User: The target is a surface-adhesin protein E-like domain-containing protein from Thermodesulfobium, possibly a single domain of it: MEDRWFLGVATEDEDYFIDTRSIQEENGFLEVIIKEVLKTESAKNRELEFIESKINKKVNLDHSLWKWRFNPKNMTYTILSIGYFDSDGKLLLNLKSDESDLHWEEIEPETAAENIFEAVKDVMQNKPERGL

The starting binder is a nanobody: QVQLVESGGGLVQAGGSLRLSCAASGFTISVWRMEWYRQAPGKEREGVAVLTAFGHGTRYADSVKGRFTISRDNAKNTVYLQMNSLKPEDTAVYYCNVQHPLRHVFGDNYWGQGTQVTVSA

A model of the two together, with the target as the first chain:
């Protein structure tokens, strides 16, 4: 349980945790689950308005899980899916991209995306591979 | 529903400053890519400033770099464009644009109605 969720980026309003057990590399892409926790009431309430408009009922948001795919060859990323969860771990809303028409964003220097990307790479390099 | 409202445009003398606002509702601004565009009469719409998805990265057109600053205020769910050292060639209608990283779920881009900035010589 310890170290599964690595705090990769923290701001006044959001924490982004890396799920270190979700990291995988396939065909030159890096994929990872990032947990977002909104820390202010205003950010939570706005996200709740969005979620509640989609599911037509009142809920309480604890966190969301975002599946990221990085392309290190051209320094871009895309978001594959978002799951929104309450404090009991119940899935409130699940959104998925269309794999046939992904939208890629640049991993720009000194950005949250770069910080997350570098943190993912650091976790991969420090994974215990000597246990064979 | 996503809505964007621009404000803060007006008439200003060259060398002056303006601050544009883009007030957003229906989403949390930090996860959406937010952009300012402008369109001068007889010209194509051009990108001016970008606040990347997750709210931390900024990028600027070469013509405004060092003079314009994009920022956000999460408590007000508002993005700003601070425009300093304005020149007559900055005269345009300025538009706010927002895109969610998961475009296939959220559809096309969302645009505001625009706000006019006029810089007199």
């Amino acid at each position: 349980m310890e170290d599964r969720w690595f705090l990769g980026v923290a701001t006044e309003d959001e924490d982004y945790f890396i799920d270190t057990r979700s990291i995988q590399e396939e065909n030159g892409f890096l994929e990872v689950i990032i947990k977002e926790v909104l820390k202010t009431e205003s950010a939570k309430n706005r996200e709740l308005e969005f979620i509640e408009s989609k599911i037509n009922k009142k809920v309480n948001l604890d966190h969301s899980l975002w599946k990221w795919r990085f392309n290190p060859k051209n320094m871009t990323y895309t978001i594959l899916s978002i799951g929104y969860f309450d404090s009991d771990g119940k899935l409130l809303l699940n959104l998925k991209s269309d794999e046939s028409d992904l939208h890629w964003e640049e991993i720009e220097p000194e950005t949250a995306a770069e910080n997350i990307f570098e943190a993912v790479k650091d976790v991969m390099q420090n994974k215990p591979e000597r246990g064979l | 529903q996503v809505q964007l409202v621009e404000s803060g445009g007006g008439l200003v003398q060259a060398g002056g400053s303006l601050r544009l606002s883009c007030a957003a509702s229906g989403f949390t601004i930090s996860v959406w890519r937010m952009e300012w565009y402008r369109q001068a009469p007889g010209k194509e719409r051009e990108g001016v400033a970008v606040l990347t998805a997750f709210g931390h990265g900024t990028r600027y057109a070469d013509s405004v770099k060092g003079r314009f600053t994009i920022s956000r205020d999460n408590a007000k769910n508002t993005v700003y464009l601070q425009m300093n050292s304005l020149k007559p060639e900055d005269t345009a209608v300025y538009y706010c644009n927002v895109q969610h990283p998961l475009r296939h779920v959220f559809g096309d881009n969302y645009w505001g109605q625009g706000t006019q900035v006029t810089v007199s010589a």

How does it sit on the target?

Model: All structures and binding outcomes here are computed predictions, not measurements. Numbering runs sequentially along each chain, without an antibody scheme.

In the binder's CDR1 loop, T28 and S30 hydrogen-bond to target E47 and E14, respectively. In CDR2, F54 nestles among target Y16, W66, W68 and I79. Binder R33 forms a salt bridge with target E105, as R59 does with E106 and E108. In CDR3, L102, V105 and F106 gather around target L95.

User: Would G26->A with T52->V tighten or loosen the grip on the target?

Model: Neither, the predictions suggest, so neither change is kept. Binder position 26 only grazes the target around F50, with either residue. V52 rests against target E108 and T111, where threonine just brushed E108, but the closer fit brings no evident benefit.

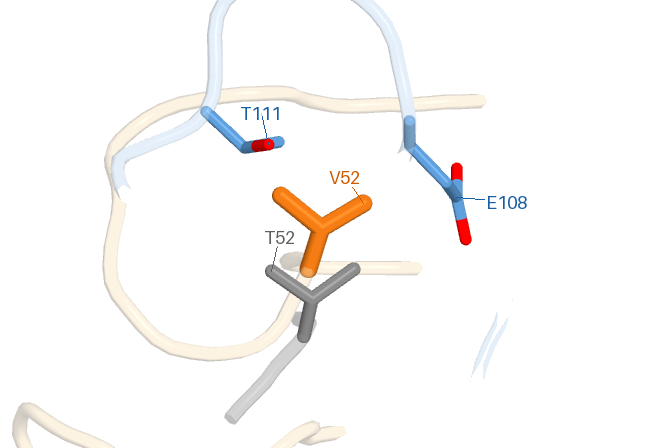
Binder T52->V, with the old side chain gray, the new one orange, and target E108 and T111 blue. Only one of the repeated predictions is pictured each time, with dashes for its possible hydrogen bonds; the discussion ignores those that don't recur across predictions.

User: True or false: A53->V would outperform the best design so far in binding.

Model: False, it is predicted to underperform. Binder A53, in CDR2, lightly touches target Y77, and the valine variant cannot be placed reliably. There may be too little room for a branched side chain.

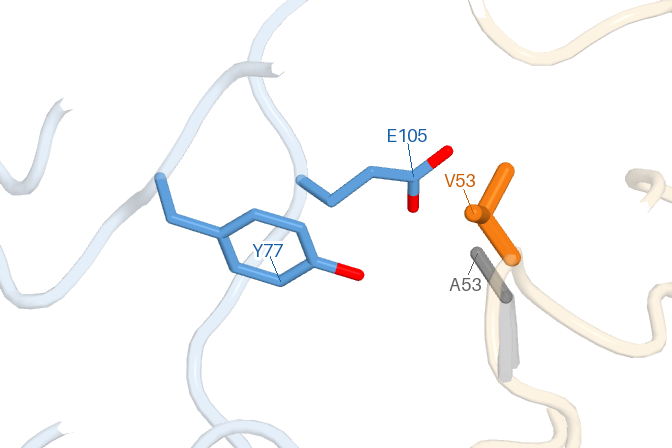
Binder A53->V beside target Y77 and E105.

User: Is F106->G expected to keep, gain or lose binding?

Model: It is expected to keep it. The binder's ring no longer lies against target F50 and L95, but the glycine backbone hydrogen-bonds to target K54, and binder W32 picks up F50. These shifts may offset each other. The starting design stays.

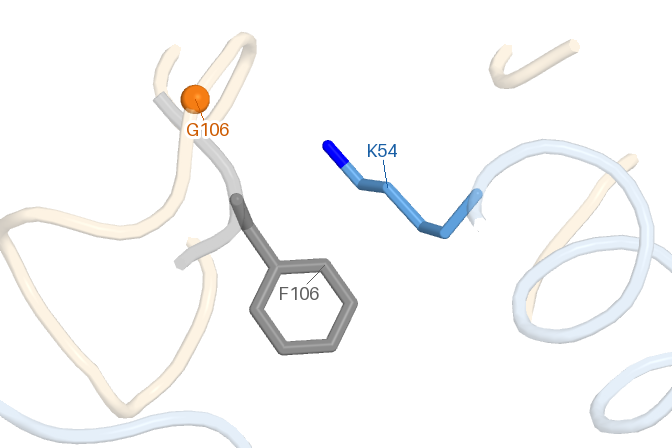
Binder F106->G near target K54, with the old binder laid onto the new pose.

User: Is F54->L a gain-of-affinity change?

Model: No, it reduces predicted affinity. Binder F54 sits among target Y16, W66, W68 and I79, whereas the leucine variant has no dependable pose. Leucine is also hydrophobic, but this largely aromatic pocket probably prefers a broad, flat ring.

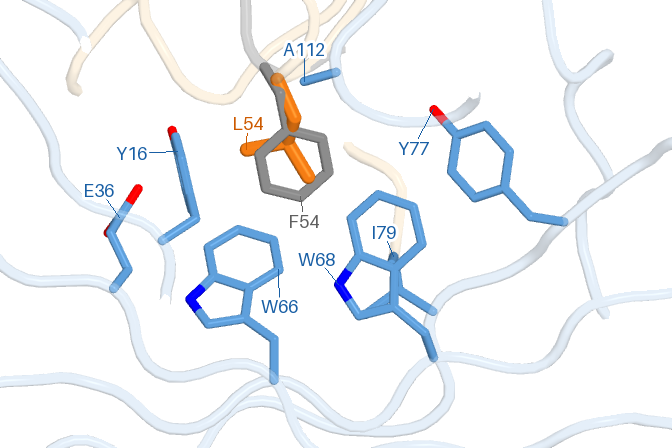
Binder F54->L among target Y16, W66, W68 and I79.

User: For binding, is V31->A with F54->Y an improvement or a regression?

Model: A predicted regression, and the variant's placement is uncertain. Binder V31 and F54 both touch target W66. Alanine offers less surface, and tyrosine may push a hydroxyl into a mostly nonpolar pocket, but this round cannot separate their effects.

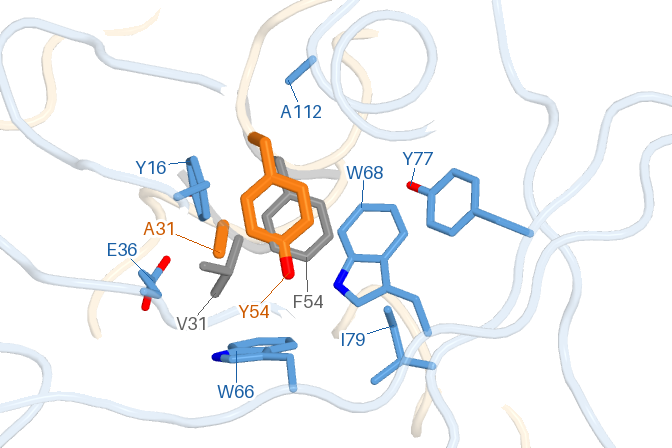
Binder V31->A and F54->Y laid onto the earlier pose, near target Y16, W66 and W68.

User: Give a verdict on T28->R with R103->A: tighter, looser or the same binding?

Model: Far tighter, as modelled, making this the best design so far. Binder T28 hydrogen-bonds to target A43 and E47; R28 instead forms salt bridges with target E14, E36 and E47 and lies along L38 and A43. A long, positively charged side chain suits that acidic cluster.

Binder R103 leans on target H103, while A103 has no steady partner. Elsewhere, binder G26 and F54 gain backbone hydrogen bonds to target E49 and A112, respectively. The salt bridges are a plausible cause, but this round isolates neither change.

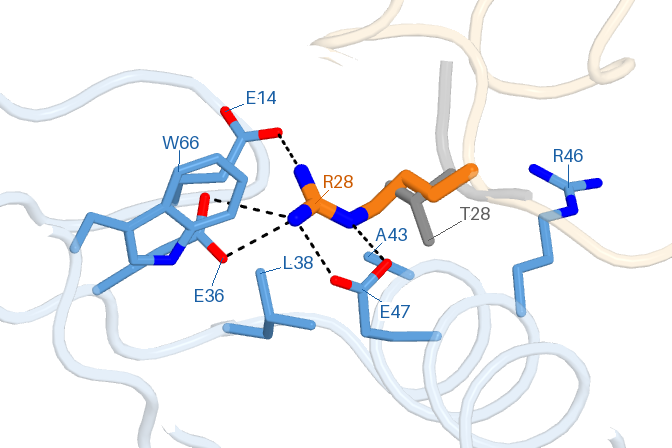
Binder T28->R among target E14, E36, L38, A43 and E47.

User: On that design, would T52->N tighten or loosen the grip?

Model: Likely neither, by prediction, so threonine stays. Binder T52 now rests against target E108, while asparagine only skims E105 and E108. That contact seems to contribute little.

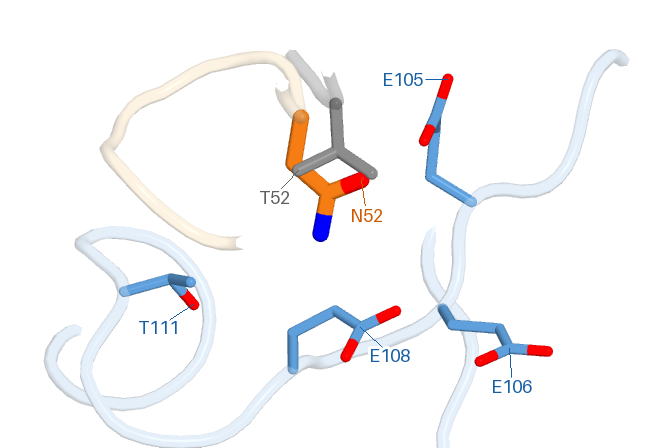
Binder T52->N near target E105, E106, E108 and T111.

User: True or false: V105->P would bind better than the best design so far.

Model: True, it is predicted to, and it is carried forward. Binder V105 lies against target L95, whereas proline only brushes K96 and D98. Binder F106 also loses target F50 and K54. However, new hydrogen bonds join binder Q99 to target H103, the A103 backbone to target S97, and the H104 backbone to target D98. Proline restricts the backbone, so it may favor a loop shape that makes these bonds.

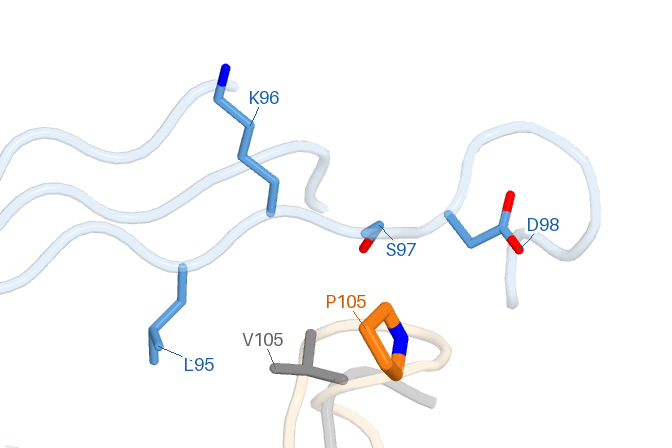
Binder V105->P beside target L95, K96, S97 and D98.

User: Should L102->Y with A103->V keep, gain or lose binding?

Model: It is expected to lose a great deal. Binder L102 spans target I79, L80, S81, I82, L95 and K96. Tyrosine keeps I79 but otherwise meets target Y77 and H103. Binder V103 reaches target L95 but lacks alanine's backbone hydrogen bond to S97. Poorer coverage of the hydrophobic patch, the lost bond, or both could be responsible.

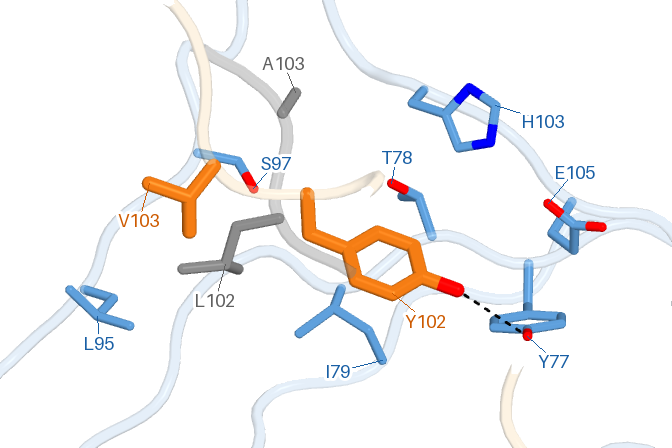
Binder L102->Y and A103->V near target Y77, I79, L95 and H103.

User: Does L102->D with F106->N bring a gain in affinity?

Model: No, computed affinity falls. Binder D102 leaves leucine's hydrophobic patch for a salt bridge with target K54. Binder N106 trades the ring's contacts with target L95 and K96 for hydrogen bonds to T78, I79 and S97. The loop appears to rearrange, and its new polar contacts may not repay the lost nonpolar burial.

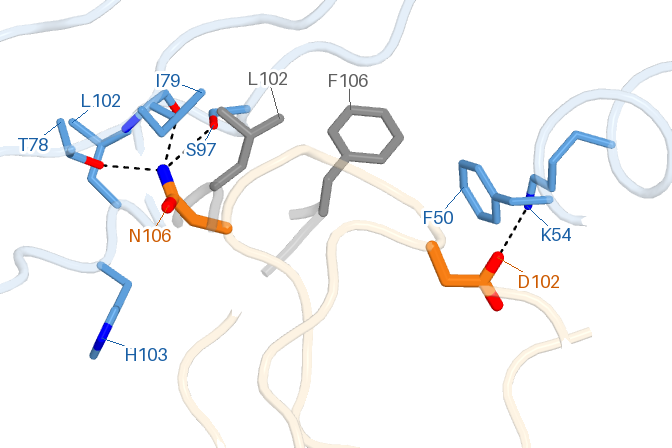
Binder L102->D and F106->N near target K54, T78, I79 and S97, with the old binder laid onto the new pose.

User: Is H104->L an improvement or a regression in binding?

Model: A predicted improvement, and it joins the best design so far. Binder H104 makes a backbone hydrogen bond with target D98; leucine instead settles against target L95, a good nonpolar match. Binder A103 takes over the bond to D98, and the backbones of binder H100 and L102 bond to target H103. The loop seems to gain hydrophobic contact while staying anchored.

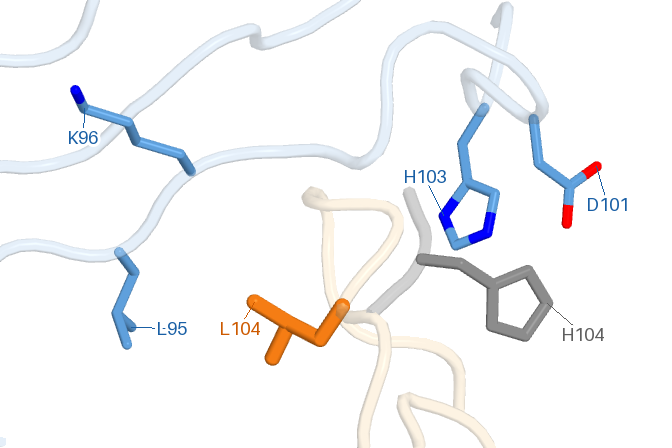
Binder H104->L near target L95, K96, D101 and H103.

User: What is the verdict on R28->S: tighter, looser or the same?

Model: Far looser, in the prediction. Serine is short and uncharged, so the binder loses its salt bridges to target E14, E36 and E47 and only grazes A43, R46 and E47 from this position. This lone change points to R28 as a major contributor.

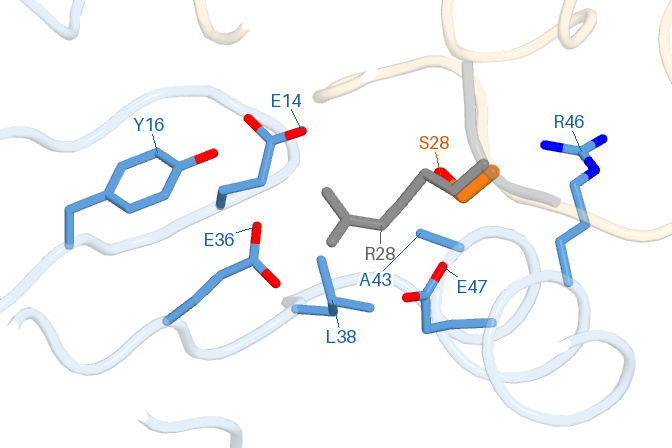
Binder R28->S among target E14, E36, A43 and E47.

User: Would R28->N with A103->P tighten or loosen the grip?

Model: Loosen it greatly, as modelled. Binder N28 offers a hydrogen bond to the backbone of target A43 in place of arginine's salt bridges. Binder P103 touches target D101, L102 and H103 but loses alanine's backbone bonds to S97 and D98; proline has no amide hydrogen to donate. Either change could contribute.

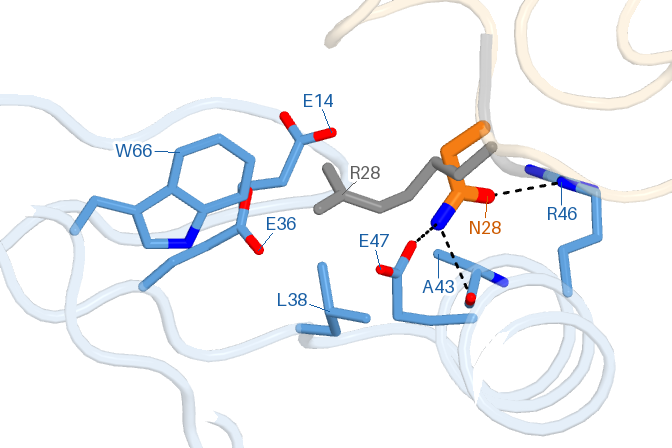
Binder R28->N near target E14, E36, A43 and E47.

User: True or false: R28->W would outperform the best design so far.

Model: False, its predicted binding is weaker. Binder W28 lies against target D13, A43, R46 and E47 and hydrogen-bonds to E14, but cannot form salt bridges. Those contacts may explain why it costs less than serine, though bulk apparently cannot replace charge.

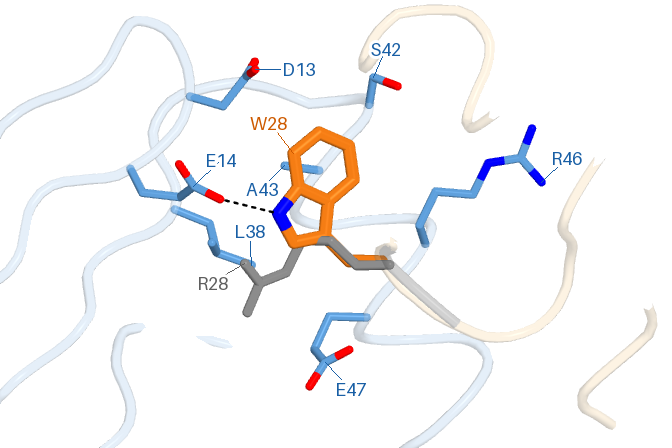
Binder R28->W beside target D13, E14, A43, R46 and E47.

User: Is R28->N with L102->F likely to keep, gain or lose binding?

Model: It is predicted to lose heavily. Binder N28 hydrogen-bonds to target A43 and E47, without arginine's salt bridges. Binder F102 retains only target I79 from leucine's patch and drops the backbone bond to target H103. The ring may fit poorly, but its effect cannot be separated from the loss of arginine.

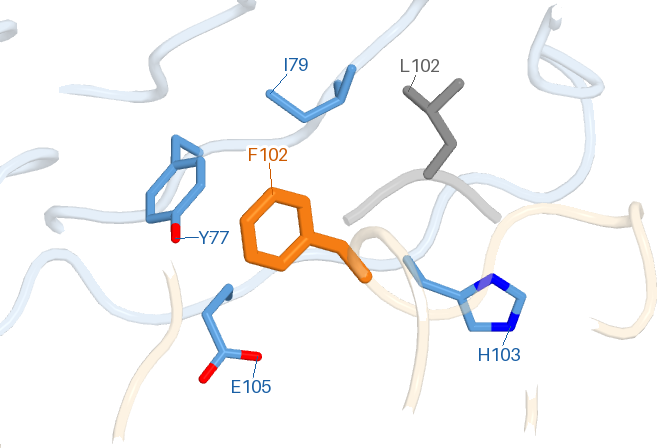
Binder L102->F near target Y77, I79 and H103, with the old binder laid onto the new pose.

User: Which design comes out best overall?

Model: The one carrying T28->R, R103->A, H104->L and V105->P: QVQLVESGGGLVQAGGSLRLSCAASGFRISVWRMEWYRQAPGKEREGVAVLTAFGHGTRYADSVKGRFTISRDNAKNTVYLQMNSLKPEDTAVYYCNVQHPLALPFGDNYWGQGTQVTVSA

It is predicted to bind far better than the start, with a confidently modelled interface.

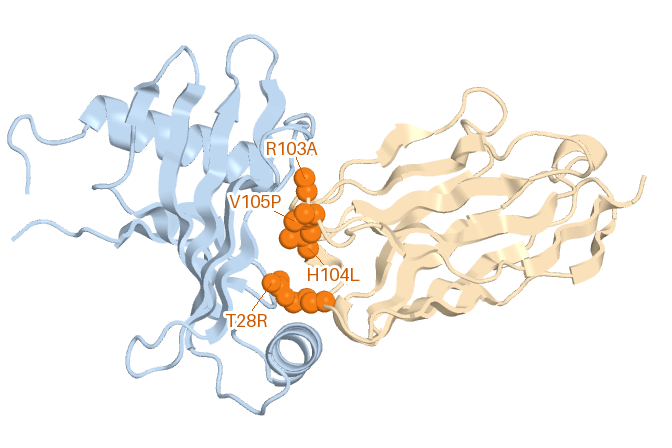
The whole final complex, with the target pale blue, the binder pale orange and the changed side chains as orange spheres.

User: What does this target want from a binder?

Model: The predictions favor arginine at binder position 28, reaching target E14, E36 and E47, and phenylalanine at 54, filling the pocket around target Y16, W66 and W68, with a small alanine beside it at 53.

In CDR3, they favor leucine at 104 against target L95 and proline at 105, in a loop whose backbone bonds to target S97, D98 and H103. Binder L102 on the hydrophobic patch around target I79 and I82 also looks suitable, as does A103, though neither position is ever changed alone. Binder positions 26, 52 and 106 seem more tolerant.

They argue against serine or tryptophan at binder 28, valine at 53 and leucine at 54. Less certainly, since the evidence comes from paired changes, they also disfavor asparagine at 28, tyrosine at 54, and aromatic or acidic side chains at 102.